Substitutions in a minibinder modelled against a bacterial acyl-CoA hydrolase

Target sequence (acyl-CoA hydrolase, possibly a single domain): MTEVKGKTANESRVFKTSRVFPTDLNDHNTLFGGKILAEMDMVASISASRHSRKECVTASMDWVDFLHPVRSSDCVSYESFVIWTGRTSMEVFVKVVAEDLISGEKRIAATSFVTFVALSKENNPVPVPRVTCRTASYT

Starting minibinder sequence (92 residues): EIKSGKFKSKEELVKFLKKMYEKKLEKLKELREKIREVGEIKDGNVETPFGIRFKSLKELDEFLEDLEEDLKEYIENVPNLVYKIFKENGVI

Predicted structure:
């Protein structure tokens, strides 16, 4: 198998900031967890495609930790990047930060690890580049 | 100001990642076992719930075997790499 050129986690980084929309709030004026999950999957999928330059499918979304509520007064930011790879699979870390727009205080609202598989146009799994770090040497 | 309380040390991160991926490995083995139990379904393309197509259950099982080997390699070798990546990217 021909080895694919490695890529750093930064090359797959996605950052998205959005407002909290009234229609996405529950009865307690916090952002629905389901909306947060959907956005996490969306940004993570972009990281996976950025890394592999292929269409990708979500194979699992595991270890979602909801650490703090996101309220209507917050701005919400999603950050994702690929942290490891198998032959055709990628693990994407997602961090969600809520910022109180009035006080400027920020807190980590959620984290997750999402697994993606890269696909050919024929929907077959295909190899992906390995993840490297800036100082790592792979021989 | 962002305050992270999730991972206080490299050792805590490594322990978390190993536990997480060991659990993924267990789920994958269970899936493979279920696929082998179904293996008398008639020939034809097999499509997983997440849309990956295979020409046979054998091809699906081989793909899942590759994923198992990836997870084993991760458990053994990758937690230190992920620690470095998290440090470089402000997670820790």
């Amino acid at each position: 198998m021909t080895e694919v050129k490695g890529k750093t986690a930064n090359e797959s980084r996605v950052f998205k900031t959005s407002r909290v929309f009234p229609t996405d709030l529950n009865d307690h004026n916090t952002l629905f967890g389901g909306k947060i999950l959907a956005e996490m999957d969306m940004v993570a999928s972009i990281s996976a495609s950025r890394h592999s330059r292929k269409e990708c499918v979500t194979a699992s979304m595991d270890w979602v930790d909801f650490l703090h509520p996101v309220r209507s007064s917050d701005c919400v930011s999603y950050e994702s990047f690929v942290i490891w790879t198998g032959r055709t699979s990628m693990e994407v870390f997602v961090k969600v930060v809520a910022e109180d727009l009035i006080s400027g205080e920020k807190r980590i609202a959620a984290t997750s690890f999402v697994t993606f598989v890269a696909l050919s146009k024929e929907n077959n799994p295909v190899p992906v580049p390995r993840v490297t770090c800036r100082t790592a040497s792979y021989t | 100001e962002i305050k992270s309380g999730k991972f206080k040390s490299k050792e805590e991160l490594v322990k978390f990642l190993k536990k997480m991926y060991e659990k993924k490995l267990e789920k994958l083995k269970e899936l493979r076992e279920k696929i082998r139990e179904v293996g008398e379904i008639k020939d034809g393309n097999v499509e997983t719930p997440f849309g990956i197509r295979f020409k046979s259950l054998k091809e699906l099982d081989e793909f899942l075997e590759d994923l198992e080997e990836d997870l084993k390699e991760y458990i053994e070798n990758v937690p230190n790499l992920v620690y470095k990546i998290f440090k470089e990217n402000g997670v820790i």

The site lay mainly on the target's β-strands and adjoining loops. Binder helix 1 covered target W63 and F113, beside the acidic D62 and E91, while helix 2 ran along target F81, I83 and W84 to C133 and R134. A loop and strand between the helices met target V57, A59 and P125.

All structures and rankings here came from prediction, and none from experiment. Each variant was built on the incumbent, the best design so far, and compared with it. Substitutions always refer to the binder.

The first variant, Y74→F/I85→A, altered a helix 2 tyrosine lying on target W84 and an isoleucine contacting target F81 and I83. It ranked about the same as the starting design, which remained the incumbent. F74 still met target W84, while A85 kept target I83 but lost F81. The hydroxyl and the larger aliphatic side chain seemed dispensable when removed together.

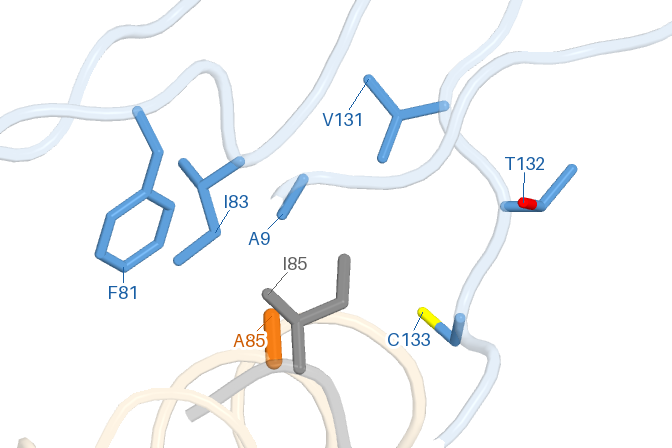
I85→A is shown near target F81, I83 and C133, with the old side chain gray, the new one orange and target residues blue. Throughout, dashed lines are the polar contacts of just the one model drawn; the text goes by what most predictions agree on, which may be fewer bonds.

In M20→S/E88→L, the methionine had rested on target W63 and F113, and the glutamate had hydrogen-bonded to the backbone of target R134. The ranking was essentially unchanged, so the pair was dropped. In a shifted pose, S20 hydrogen-bonded to target W63 and L88 lay against target A9, R13 and F81, perhaps offsetting the lost contacts.

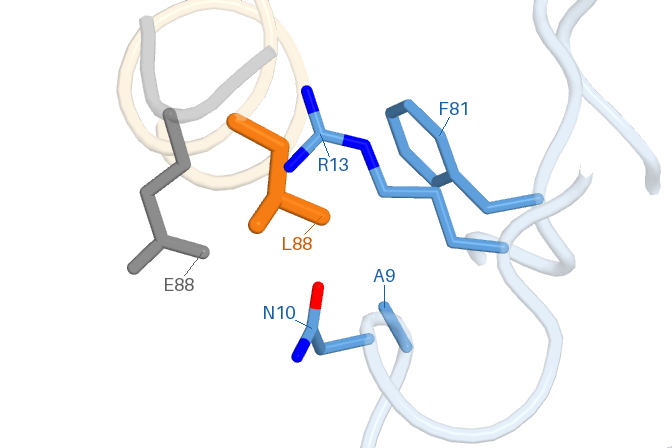
E88→L is shown with target A9, N10, R13 and F81, the old binder overlaid on the new pose.

F50→E replaced a loop phenylalanine that leaned on target A59. This variant ranked better and became the incumbent. E50 only grazed target V57, T58 and A59, but the binder's G51 backbone gained a hydrogen bond to target N123, which binder R53 also now contacted. Removing the ring may have let this strand settle against the target.

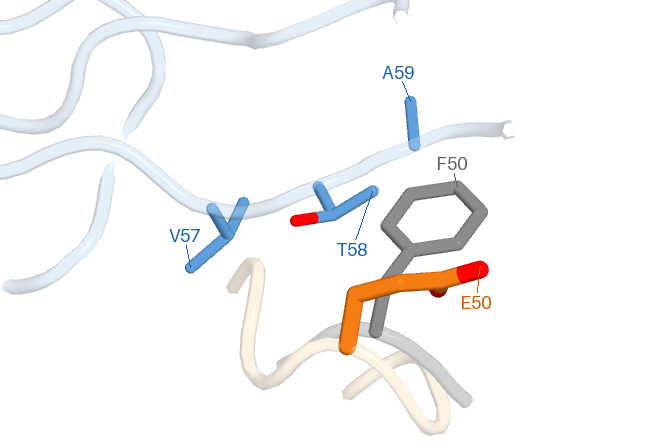
F50→E is shown beside target V57, T58 and A59.

F54→L/V78→A shortened side chains that touched target P125 and W84, respectively. The variant ranked level with the incumbent and was not kept. Both smaller residues retained their partners, suggesting that modest nonpolar groups sufficed there.

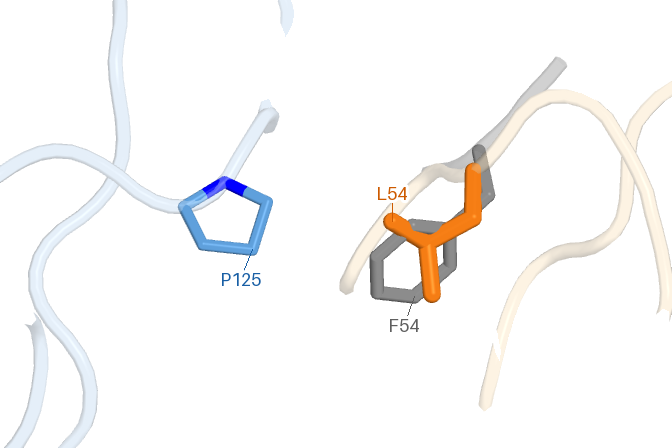
F54→L is shown next to target P125.

F63→N put a small amide in place of a helix 2 ring seated on target V117 and P125. The result ranked worse. N63 made only marginal contact with target R87 and P125, probably because it was too short and polar to cover this hydrophobic patch.

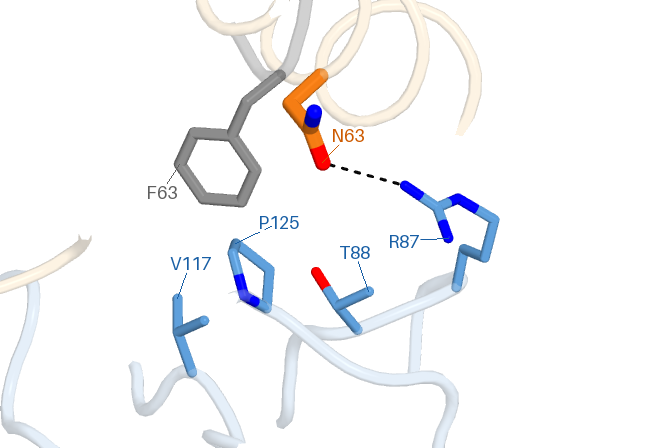
F63→N is shown with target R87, T88, V117 and P125.

M20→K introduced a charge where methionine had spanned target W63 and F113. The ranking hardly moved, and methionine stayed. K20 kept only target W63, while binder L81 moved from target C133 to I83. Lysine's aliphatic stem may have partly stood in for methionine in this background.

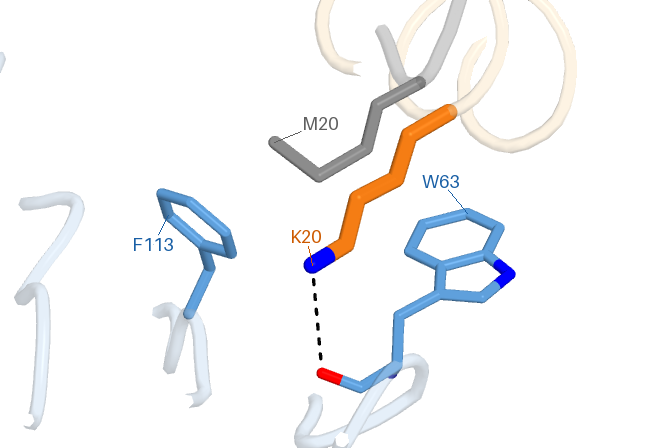
M20→K is shown with target W63 and F113.

In I2→V/F54→Y, the isoleucine had contacted target V97 and K106, and the phenylalanine target P125. The pair ranked worse. V2 lay along target K106, R107 and I108, but Y54 scarcely reached target P125, and the hydrogen bond from binder G51 to target N123 disappeared. The added hydroxyl may have unsettled the strand, although neither substitution was tested alone.

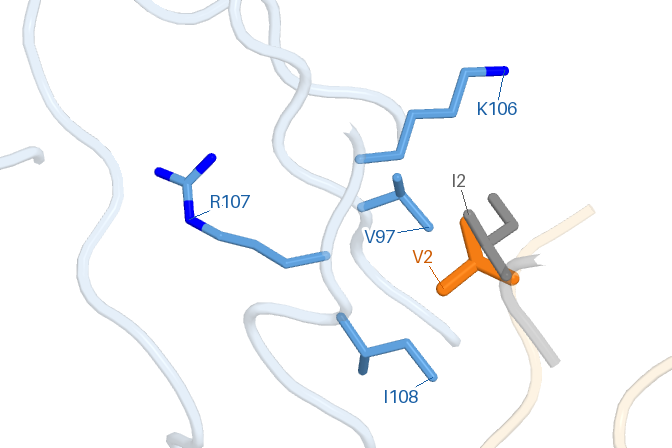
I2→V is shown among target V97, K106, R107 and I108.

V78→P placed proline in helix 2, where valine had touched target W84. No clear change in rank followed, and the incumbent stood. P78 had no consistent partner, but binder L71 now met target W84. Proline often distorts helices, so such repacking may explain why it was tolerated.

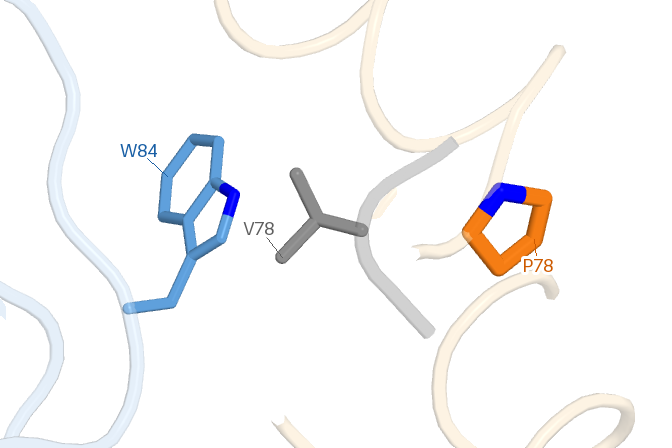
V78→P is shown near target W84.

L81→Q/N89→M changed a leucine resting on target C133 and an asparagine that hydrogen-bonded to target R13 and touched target F81. The variant ranked better, and both substitutions were carried forward. Binder Q81 hydrogen-bonded to the backbone of target V131, while M89 nestled among target A9, N10, R13 and F81. The new polar anchor, the broader packing or both could have been responsible. Elsewhere, binder F7 gained contact with target F93.

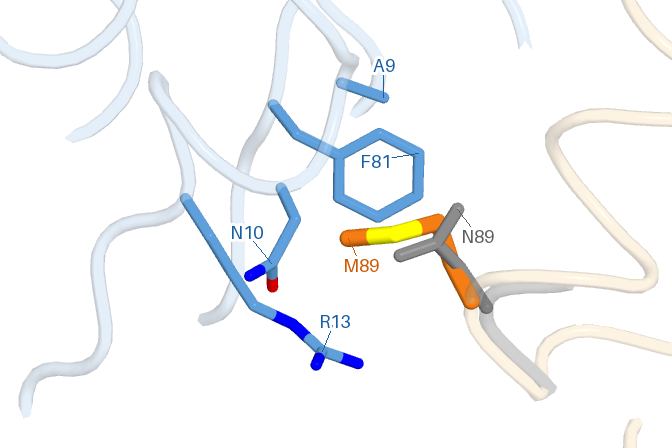
N89→M is shown with target A9, N10, R13 and F81.

K24→E reversed the charge of a helix 1 lysine that formed salt bridges with target D62 and E91 and a hydrogen bond with target T115. It ranked about the same and was not adopted. E24 hydrogen-bonded to target W63 but sat near the like charge of target D62. The contacts did not readily explain this tolerance.

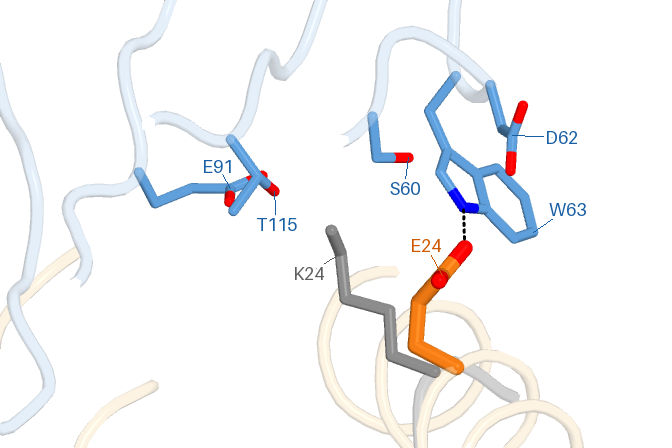
K24→E is shown with target S60, D62, W63, E91 and T115.

E50→G/E88→R removed a glutamate lying on target V57 and another that contacted target C133 and hydrogen-bonded to the target R134 backbone. Together the substitutions ranked worse. G50 merely brushed target V57, as R88 did target T135, and binder K84 lost target C133. A looser hold on that target loop, or glycine's flexibility, may have contributed.

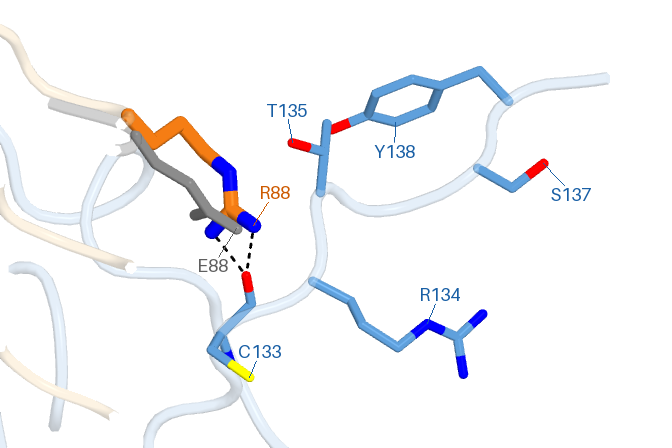
E88→R is shown near target C133, R134, T135, S137 and Y138.

F7→L/V82→L altered a loop ring touching target F93 and a helix 2 valine touching target I83. This variant ranked worse than the incumbent. L82 kept its partner, whereas L7 had no stable contact and the salt bridge from binder K6 to target D65 was lost. That pattern suggested the N-terminal loop was involved, without isolating the cause.

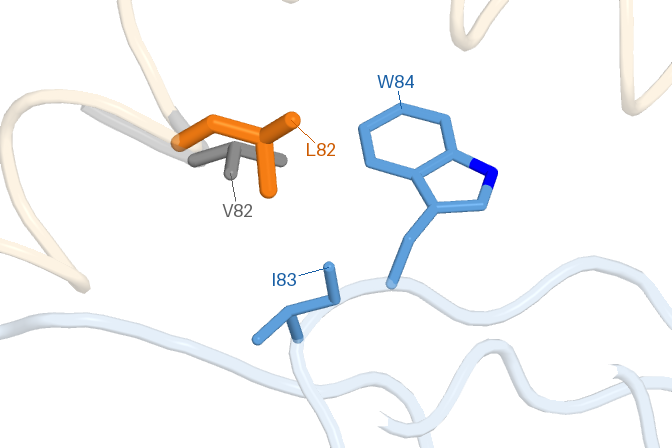
V82→L is shown beside target I83 and W84.

In F16→H/K84→M, the phenylalanine had covered target W63 and F113, and the lysine had lain against target C133. A worse ranking resulted. Both replacements only skimmed those partners. The smaller, more polar histidine plausibly suited the aromatic patch less well, though its effect could not be separated from the methionine's.

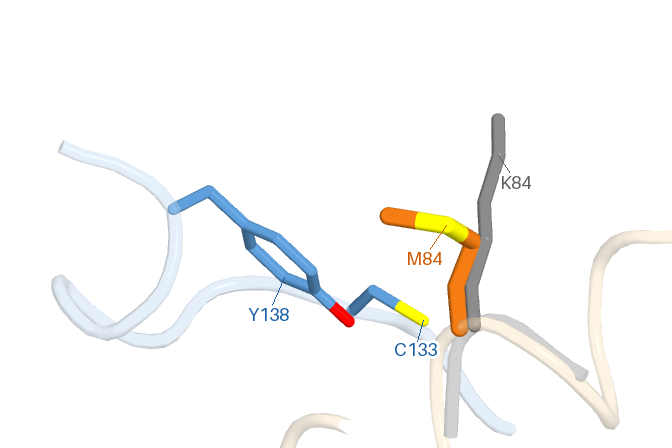
K84→M is shown with target C133 and Y138.

I2→L/Y74→L placed leucines at positions then contacting target I108 and W84, respectively. The pair ranked better and supplied the new incumbent. L2 extended across target K106, R107 and I108, and L74 touched target E91 as well as W84. Binder K6 also gained a hydrogen bond to target T111, and binder F7 reached target I108. A closer fit of the N-terminal loop, helix 2 or both was the likely reason.

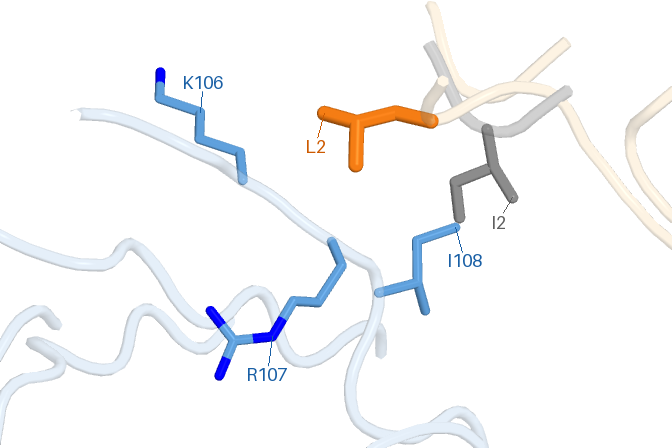
I2→L is shown with target K106, R107 and I108, the old binder overlaid on the new pose.

F7→I exchanged a ring that by now lay across target F93, I108 and T111. It ranked worse. I7 found no lasting contact, binder L2 lost target K106 and R107, and binder K6 lost its salt bridge to target D65. As the earlier leucine variant had suggested, the ring's reach appeared to anchor the loop.

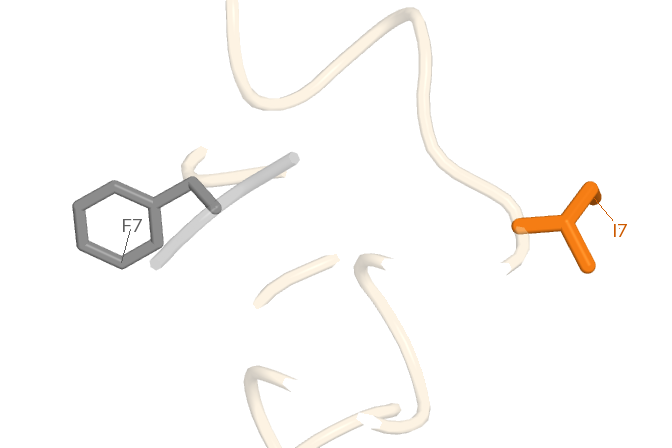
F7→I is shown with the old binder overlaid on the new pose and no target residue near enough to draw.

L17→W/R53→L changed a helix 1 leucine on target F113 and a strand arginine whose backbone hydrogen-bonded to target N123 and N124. The variant ranked far worse. Both positions kept those contacts, leaving the size of the drop largely unexplained. Binder L2 lost target R107 and binder K6 lost target T111, so the bulky tryptophan may have disturbed the N-terminal loop, but a role for the arginine was not excluded.

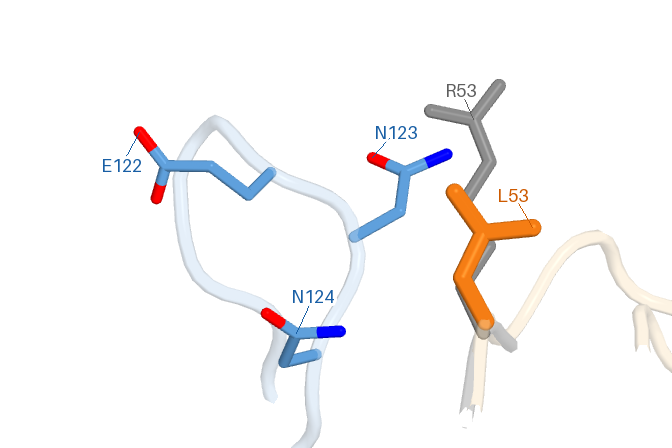
R53→L is shown alongside target E122, N123 and N124.

M20→K was then made in the current incumbent, where methionine still bridged target W63 and F113. This time it ranked worse. K20 kept both partners and added a salt bridge to target E91, while binder K6 lost its packing against target T111. Partly burying a charge may have cost more than the salt bridge returned, a penalty perhaps avoided earlier, when the lysine stayed off target F113.

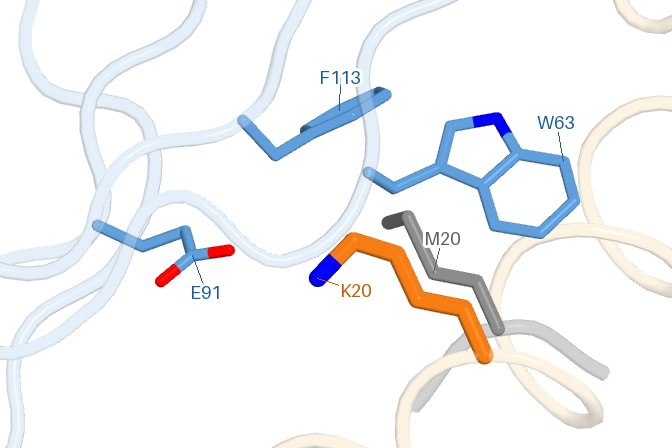
M20→K is shown with target W63, E91 and F113.

E47→P/L74→M altered a strand 1 glutamate with no persistent target contact and the leucine lying on target W84 and E91. The combination ranked far worse. M74 kept both partners and P47 remained off the interface, but binder F7 lost target I108 and T111. Proline lacks the amide hydrogen used in strand pairing and may have strained the fold, although the methionine could also have contributed.

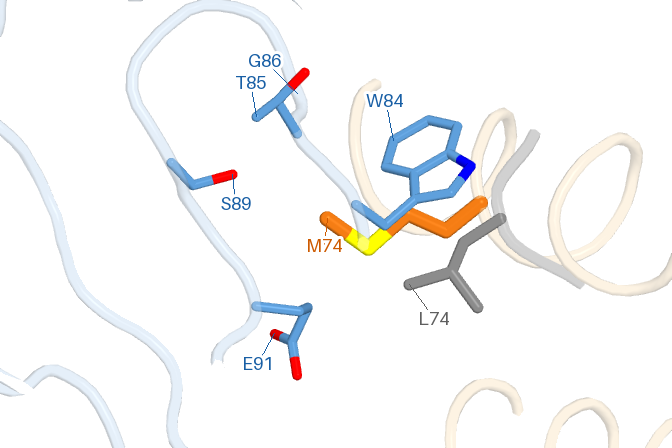
L74→M is shown near target W84, T85, G86, S89 and E91.

The best design overall carried I2→L/F50→E/Y74→L/L81→Q/N89→M. It ranked far better than the starting design, and its interface was predicted with confidence.

Final sequence: ELKSGKFKSKEELVKFLKKMYEKKLEKLKELREKIREVGEIKDGNVETPEGIRFKSLKELDEFLEDLEEDLKELIENVPNQVYKIFKEMGVI

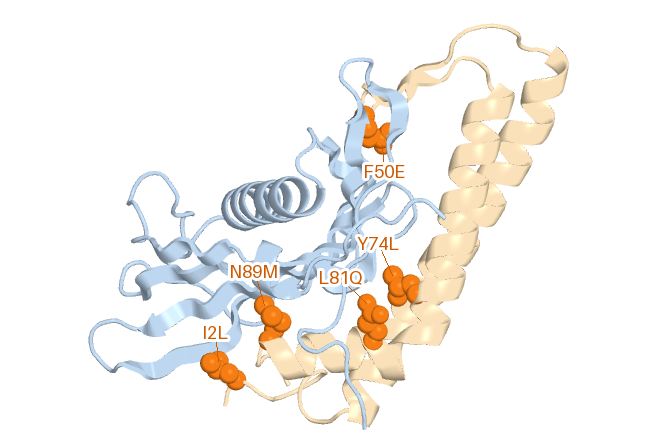
The whole final complex is shown with the target pale blue, the binder pale orange and side chains differing from the start as orange spheres.

Taken together, the predictions favored nonpolar cover of the target's strands. Single substitutions supported binder F7 on target F93, I108 and T111, binder F63 on target V117 and P125, and, in the final background, uncharged binder M20 on target W63 and F113. Paired substitutions gave less direct support to binder F16 and L17 on that aromatic patch, binder L2 along target K106 to I108, binder L74 on target W84, and binder M89 among target A9, R13 and F81.

At the edges, the favored designs used hydrogen bonds involving backbone: from binder Q81 and E88 to target V131 and R134, and from binder G51 and R53 to target N123, with glutamate preferred to phenylalanine at binder position 50. Salt bridges were a poor guide, since losing those of binder K24 changed little and gaining one at position 20 did not help. The predictions disfavored replacing the anchoring rings with smaller aliphatic or polar groups and, on the evidence of pairs only, tryptophan at binder position 17, proline at 47, glycine at 50, tyrosine at 54 and arginine at 88.